The target is a eukaryotic E2 ubiquitin-conjugating enzyme.

Target sequence: MSTPARKRLMRDFKRLQQDPPAGISGAPQDNNIMFWNAVIFGPDDTPWDGGTFKLTLQFMEDYPNKPPTVRFVSRMFHPNIYADGSICLDILQNQWSPIYDVAAILTSIQSLLCDPNPNSPANSEAARMFSENKREYNRRVREIVEQSWTAD

Starting minibinder: EEEEEEEETAAGQFQRFLKIIRRAFRKILGSPSRPLARELARKFERAFDEFKQEDSASGQIDSFVRIMKLLNRWKFRARREKEEREEEEEEEE

Co-folded model of the target and the binder:
Amino acid sequence: MSTPARKRLMRDFKRLQQDPPAGISGAPQDNNIMFWNAVIFGPDDTPWDGGTFKLTLQFMEDYPNKPPTVRFVSRMFHPNIYADGSICLDILQNQWSPIYDVAAILTSIQSLLCDPNPNSPANSEAARMFSENKREYNRRVREIVEQSWTAD
Amino acid sequence: EEEEEEEETAAGQFQRFLKIIRRAFRKILGSPSRPLARELARKFERAFDEFKQEDSASGQIDSFVRIMKLLNRWKFRARREKEEREEEEEEEE
Repeated sequence: MSTPARKRLMRDFKRLQQDPPAGISGAPQDNNIMFWNAVIFGPDDTPWDGGTFKLTLQFMEDYPNKPPTVRFVSRMFHPNIYADGSICLDILQNQWSPIYDVAAILTSIQSLLCDPNPNSPANSEAARMFSENKREYNRRVREIVEQSWTAD
Repeated sequence: EEEEEEEETAAGQFQRFLKIIRRAFRKILGSPSRPLARELARKFERAFDEFKQEDSASGQIDSFVRIMKLLNRWKFRARREKEEREEEEEEEE
């Protein structure tokens, strides 16, 4: 029997396929519409260019009233991304709105890559480097981009 | 009904991924040293064969990501090799 959350996620998936944001893809795992794989590509002309970052999204039956749990599977180095891949982003926490769909979530995360939020530090080394030594920060980001190509 | 919608959406996703892969591959044409290019081309063909056989949306994501990782790795190596040649030419001056 289909639940409201499952029906909403099917609409989100259809919308994502019909009008995909650039550099973003996502789909439910087989036989589990509540658990998704996604990929975010680093934007061109940024230090993230070529980065191929895999994420998972775990939904609960209270979606869209509550946000999913979103984690990077790929190793990341970013002021707002924890070492375990968790993401410090207000729309995934206390600023969630049921209006946000999967495309909006992934687009917001992609935007976060190039526009870190100083008010939500999750990685103090990355946050400090971003503000105090941008050249070294960009070098570390390039290392992460290269790692994204070799991790399975 | 939900399975039928997933199948229709997966077919659209397949075509979209195919387009992205083709575009990325064309940007790599004229790639670097012969040994690296051959090994990468073999890996690409195997990954692409797996992609063509994927019926599910999730399986398509997984195989698409594997292909794009290979293509991005190839793109980066070609860029580094070009930069190394340009540096060697400058030093000979």

Every structure and binding effect here is a computed prediction, not an experimental finding.

Problem: Lys69, on the binder's third helix, lies against target Thr52 and Trp149 and hydrogen-bonds to the Ala151 backbone. What does p.Lys69Tyr do?

Solution: The mutant underperforms in silico, so the starting design remains the current lead. No reliable bound structure emerges, but a rigid, neutral ring may be a poor substitute for a flexible, charged chain.

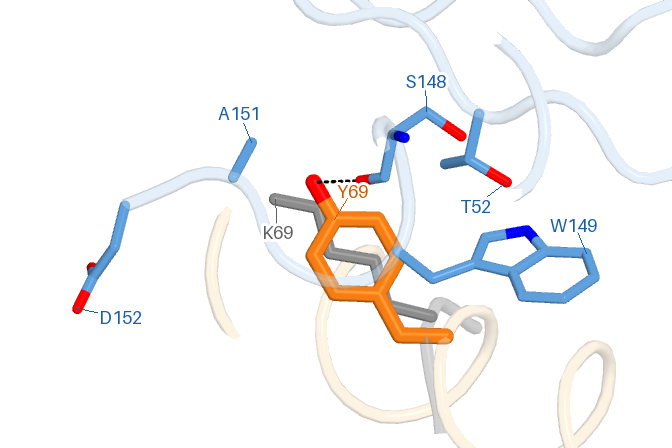
p.Lys69Tyr near target Thr52, Trp149 and Ala151, with the old side chain gray, the new one orange and target residues blue. Each close-up shows one of several predicted models, with close polar atoms joined by dashes; some don't hold up in repeat predictions, and the text doesn't count them.

Problem: One turn along, binder Arg73 also rests on target Trp149. How does p.Arg73Lys fare?

Solution: It is predicted to bind more tightly and becomes the current lead. Lysine keeps the charge and the Trp149 contact, so the contacts leave the gain unexplained.

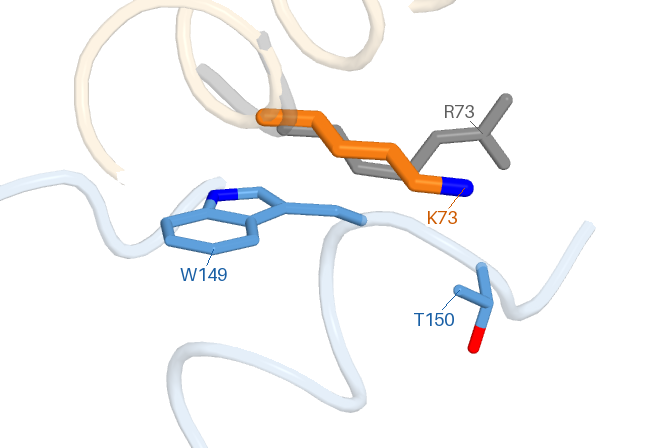
p.Arg73Lys beside target Trp149 and Thr150.

Problem: Asp62, on the binder's third helix, forms a salt bridge with target Lys54. What happens with p.Asp62Met?

Solution: Predicted binding weakens, and the swap is dropped. Methionine lies against target Asn37 and Lys54, while binder Glu2 and Arg16 lose hydrogen bonds. In this background, the added packing may not repay the lost polar contacts.

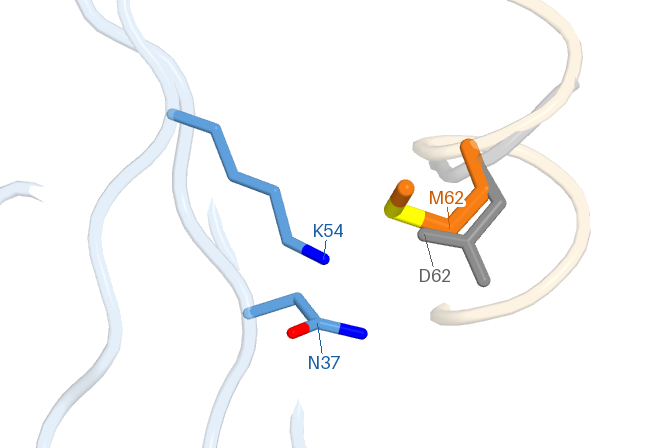
p.Asp62Met beside target Asn37 and Lys54.

Problem: Binder Ser58 touches target Gln29 and hydrogen-bonds to Asn37, while binder Lys69 sits on target Thr52 and Trp149. What about p.Ser58Asp + p.Lys69Arg?

Solution: The pair underperforms badly in silico and is discarded. The model finds no dependable binding arrangement. Aspartate might be repelled by nearby target Asp30, though this mutant cannot separate the swaps.

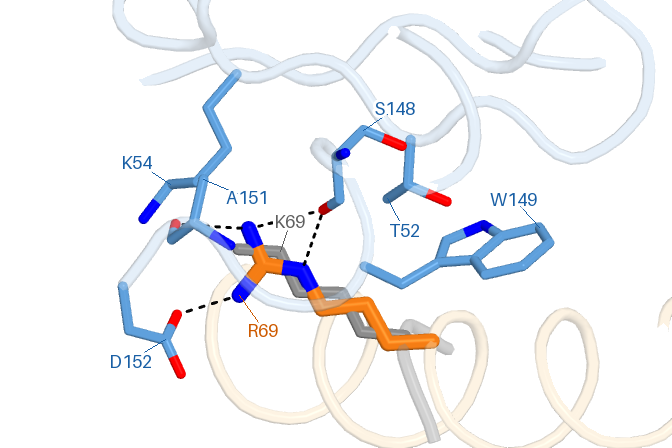
p.Lys69Arg near target Thr52, Trp149 and Asp152.

Problem: Binder Val65, midway along the third helix, meets Val39 on a target strand. What comes of p.Val65Ile?

Solution: This mutant is predicted to bind far more tightly and takes over as the current lead. Isoleucine keeps Val39 and reaches target Lys54, probably filling hydrophobic space that valine left open. Binder Asp62 loses its salt bridge, and binder Thr9 shifts toward target Met10 and Lys14.

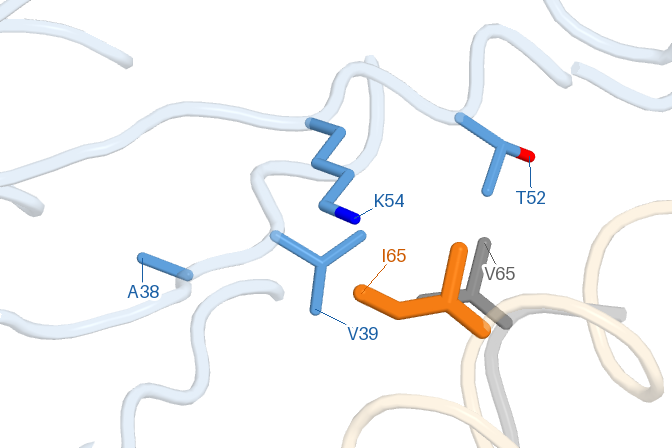
p.Val65Ile beside target Val39 and Lys54.

Problem: On the binder's first helix, Glu2 hydrogen-bonds to target Ser2, and Glu5 touches target Met10 and pairs with Lys14. What follows from p.Glu2Asp + p.Glu5Arg?

Solution: Predicted binding is about the same, and the current lead stays. Neither new residue holds a steady contact, suggesting that these peripheral interactions contribute little.

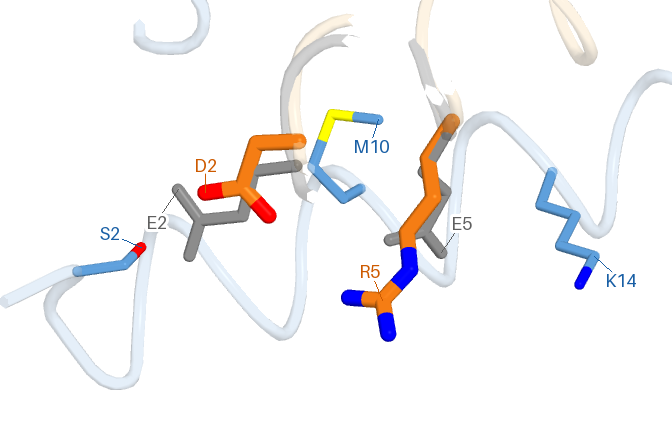
p.Glu2Asp + p.Glu5Arg near target Ser2, Met10 and Lys14.

Problem: Binder Glu6, on the first helix, touches target Met10, and binder Asp62 now hydrogen-bonds to target Asn37. How does p.Glu6Leu + p.Asp62Met perform?

Solution: It outperforms the current lead in silico, and both swaps are carried forward. Leu6 covers target Met10 and Phe13, a greasy patch that plausibly suits it better than glutamate. Met62 meets target Asn37 and Lys54, while binder Ile65 lets go of Lys54. Met62 may be easier to accept with no salt bridge left to lose, but neither swap can claim the gain alone.

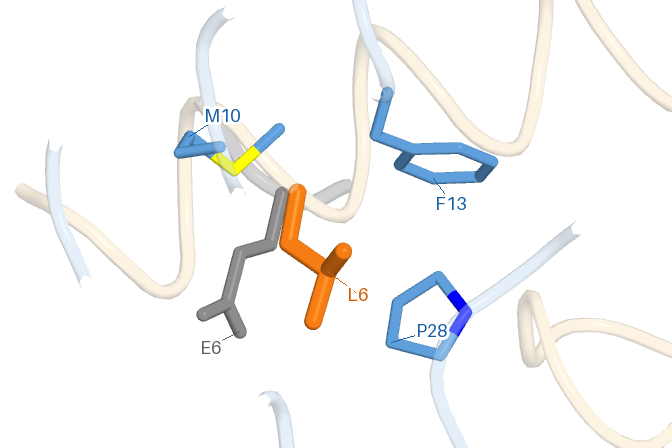
p.Glu6Leu beside target Met10, Phe13 and Pro28.

Problem: Binder Phe17, on the first helix, rests on target Ser25, and binder Arg80, on the third, pairs with target Glu146. What does p.Phe17Gln + p.Arg80Tyr bring?

Solution: The mutant is predicted to bind far more weakly and is set aside. Gln17 only grazes Ser25, Tyr80 touches Glu146 without a salt bridge, and binder Glu2 and Thr9 lose contacts. Replacing a hydrophobic ring with an amide may unsettle the first helix, though either swap could be responsible.

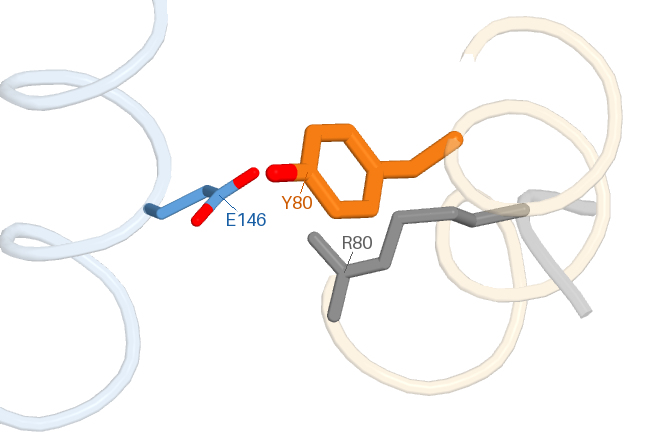
p.Arg80Tyr beside target Glu146.

Problem: Besides its packing, binder Lys69 now bonds to the target's Thr150 backbone and pairs with Asp152. Binder Asn72 touches target Gly50 and Trp149 and hydrogen-bonds to Thr52. What about p.Lys69Arg + p.Asn72Gln?

Solution: The pair performs comparably in silico and is not kept. Arg69 retains the packing and salt bridge, moving its backbone bond to target Ser148. Gln72 keeps its packing but loses the Thr52 bond, apparently at little net cost.

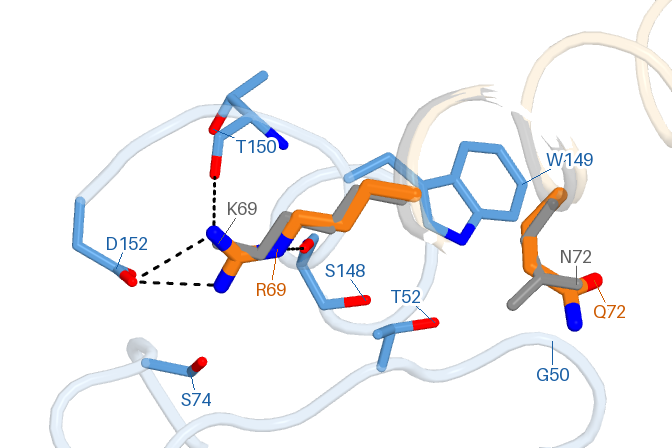
p.Lys69Arg + p.Asn72Gln among target Gly50, Thr52, Trp149 and Asp152.

Problem: With binder Lys69 contacting target Thr52, Trp149, Thr150 and Asp152, what does p.Lys69Arg do alone?

Solution: Predicted binding hardly changes, so lysine stays. Arginine preserves the packing and salt bridge, and hydrogen-bonds to target Ser74 and the Ser148 backbone. Either long, positive side chain seems to serve, which casts suspicion on Asp58 in the earlier pairing, albeit in a different background.

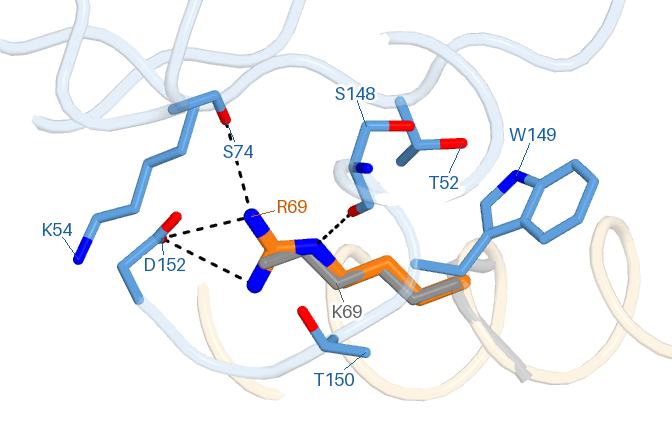
p.Lys69Arg among target Ser74, Ser148, Trp149 and Asp152.

Problem: Binder Phe64, on the third helix, sits against Val39 and Phe41 on a target strand. What is the effect of p.Phe64Tyr?

Solution: The mutant matches the current lead in silico without replacing it. Tyrosine makes the same contacts, so the ring probably does the work and the hydroxyl adds little.

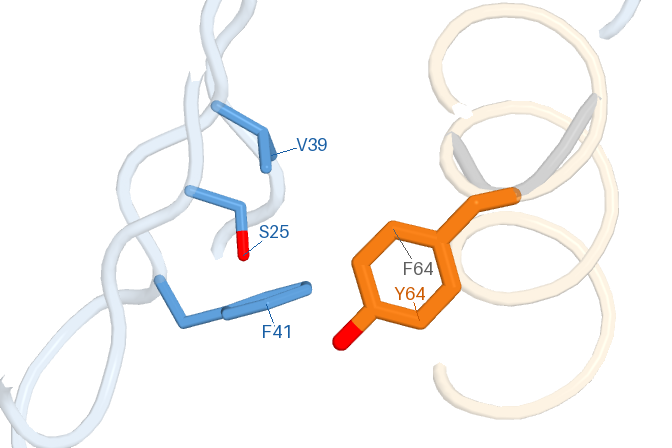
p.Phe64Tyr beside target Val39 and Phe41.

Problem: Binder Arg16 hydrogen-bonds to target Gln17 and Ser25 and touches Pro20, while binder Phe17 rests on target Ser25. How does p.Arg16Met + p.Phe17Met fare?

Solution: Predicted binding holds roughly level, and neither swap is adopted. Met16 keeps only Pro20, and Met17 scarcely reaches Ser25. New contacts from binder Ser58, Phe64 and Ile65 may compensate.

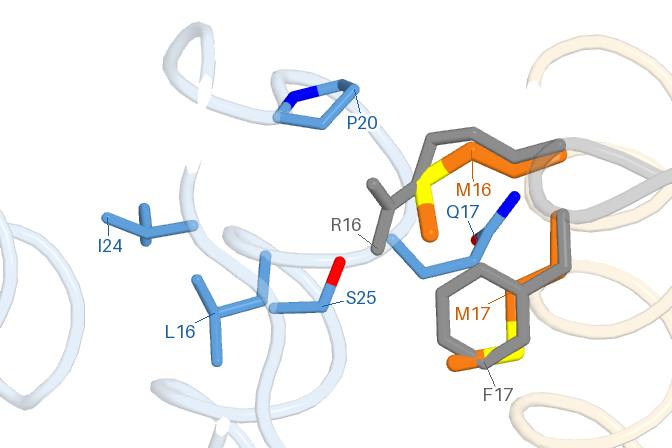
p.Arg16Met + p.Phe17Met near target Gln17, Pro20 and Ser25.

Problem: Binder Glu5 meets target Met10 and Lys14, while binder Ile61, on the third helix, lies across target Ser25, Gly26, Ala27 and Asn37. What happens with p.Glu5Trp + p.Ile61His?

Solution: Predicted binding is much weaker, and the pair is rejected. Trp5 spreads over target Met10, Phe13 and Lys14 as binder Leu6 and Thr9 lose Met10. His61 hydrogen-bonds to target Ser25 and trades Asn37 for Ala38. Tryptophan may crowd its neighbors, or polar histidine may fit poorly against the strands.

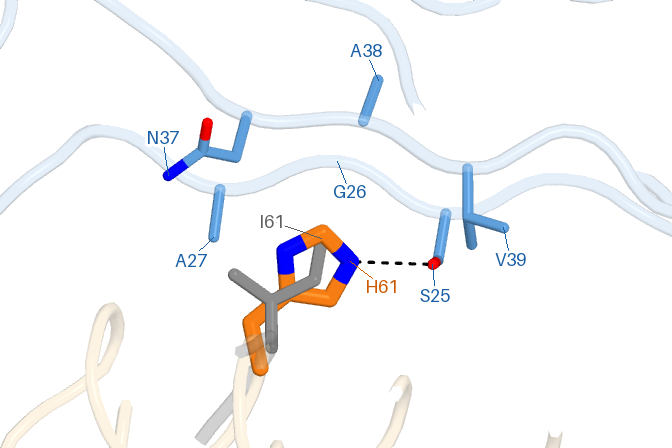
p.Ile61His over target Ser25, Gly26, Ala27 and Ala38.

Problem: Binder Phe76, further along the third helix, leans on target Trp149. What does p.Phe76His do?

Solution: It makes little difference in silico, and phenylalanine stays. Histidine also leans on Trp149, suggesting that a smaller, more polar ring suffices here.

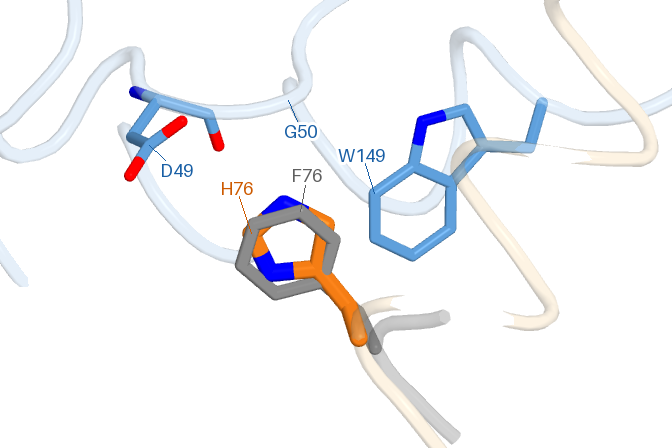
p.Phe76His near target Gly50 and Trp149.

Problem: Binder Thr9, on the first helix, touches Met10, Phe13 and Lys14 on a target helix. What comes of p.Thr9Leu?

Solution: Predicted binding is similar, so the current lead stands. Leucine keeps Phe13 and Lys14 but loses Met10, and binder Glu5 loses its salt bridge. The extra bulk seems to buy nothing overall.

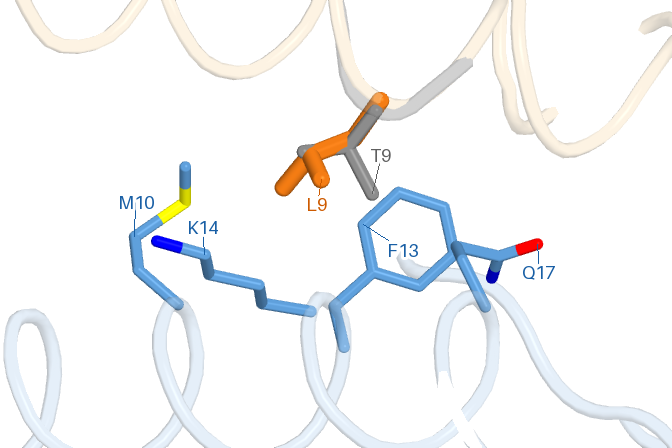
p.Thr9Leu beside target Met10, Phe13 and Lys14.

Problem: Binder Arg80 forms a salt bridge with Glu146 on a target helix. How does p.Arg80Gln perform?

Solution: It ties roughly with the current lead in silico and is not retained. Glutamine has no lasting target contact, so the bridge looks dispensable. Losing it is therefore unlikely to explain the earlier p.Phe17Gln + p.Arg80Tyr result by itself.

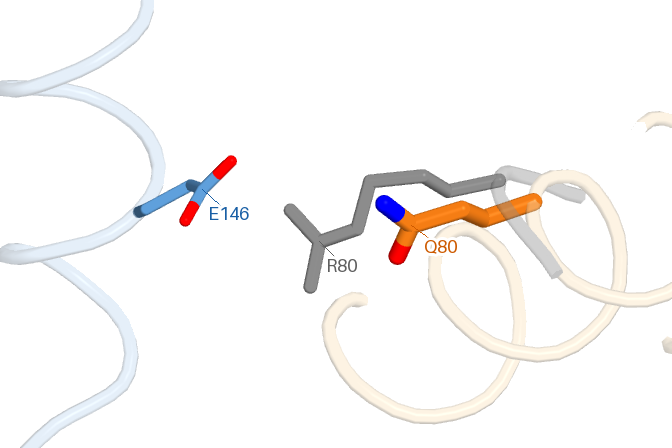
p.Arg80Gln near target Glu146.

Problem: Back at binder Thr9, against target Met10, Phe13 and Lys14, what does p.Thr9Ser do?

Solution: Predicted binding is essentially unchanged, and threonine stays. Serine touches only Phe13, and binder Glu5 again loses its salt bridge. This position appears tolerant of both smaller and larger side chains.

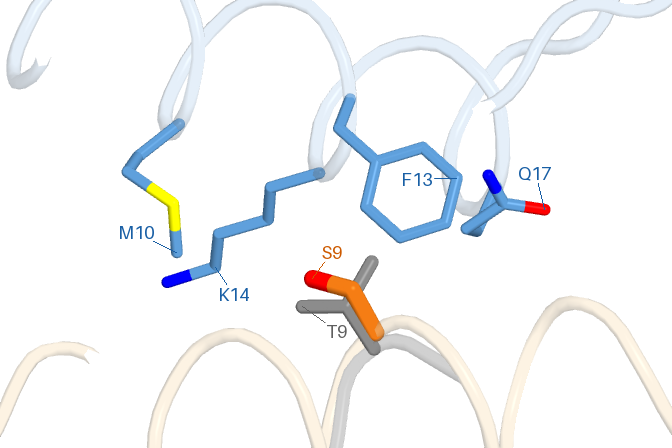
p.Thr9Ser near target Met10, Phe13 and Lys14.

Problem: Binder Thr9 contacts that same patch, and binder Gln13, a turn away, touches target Phe13 and Gln17. What about p.Thr9Leu + p.Gln13Met?

Solution: The pair is on a par with the current lead in silico and is not taken up. Leu9 again loses target Met10, while Met13 keeps both partners and adds target Ala27. Hydrogen bonds lost by binder Arg16 and Ser56 may offset that packing.

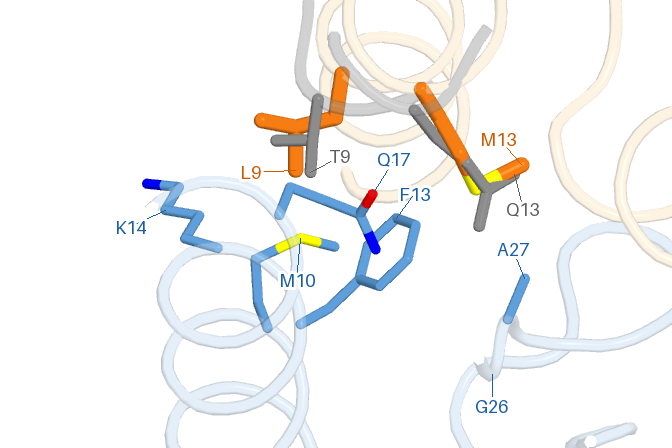
p.Thr9Leu + p.Gln13Met near target Phe13, Lys14, Gln17 and Ala27.

The best design overall carries p.Glu6Leu + p.Asp62Met + p.Val65Ile + p.Arg73Lys and is predicted to bind far more tightly than the start, with a confidently modelled interface.

Final sequence: EEEEELEETAAGQFQRFLKIIRRAFRKILGSPSRPLARELARKFERAFDEFKQEDSASGQIMSFIRIMKLLNKWKFRARREKEEREEEEEEEE

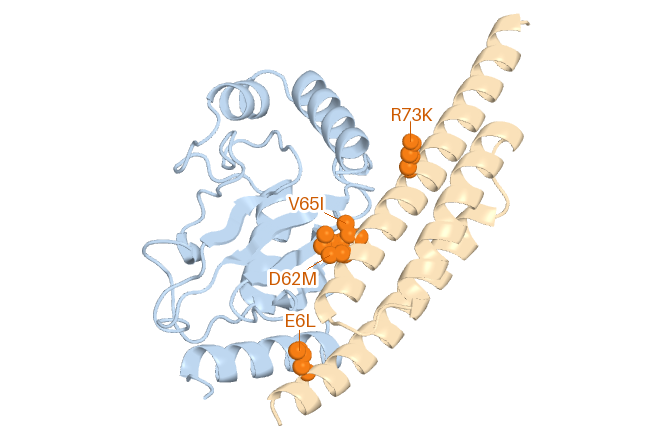
The final complex, with the target pale blue, the binder pale orange and side chains that differ from the start as orange spheres.

The predictions favor a binder whose third helix lays hydrophobic side chains across the target's strands. Ile65 on target Val39 gives the clearest gain, flanked by binder Ile61, an aromatic ring at 64 and Met68 on target Phe41. Around target Trp149, they favor lysine or arginine at binder position 69, lysine at 73 and a ring at 76. On the first helix, Leu6 covers target Met10 and Phe13, though its benefit is seen only together with Met62.

Binder positions 2, 9 and 80 look forgiving, and peripheral salt bridges seem to count for little. The predictions argue against tyrosine at 69, and against Met62 while Asp62 still pairs with target Lys54. They also disfavor Asp58 with Arg69, Gln17 with Tyr80, and Trp5 with His61. Each of those binder pairs puts a charged or more polar residue against the target's strand region, a plausible shared fault that no single swap confirms.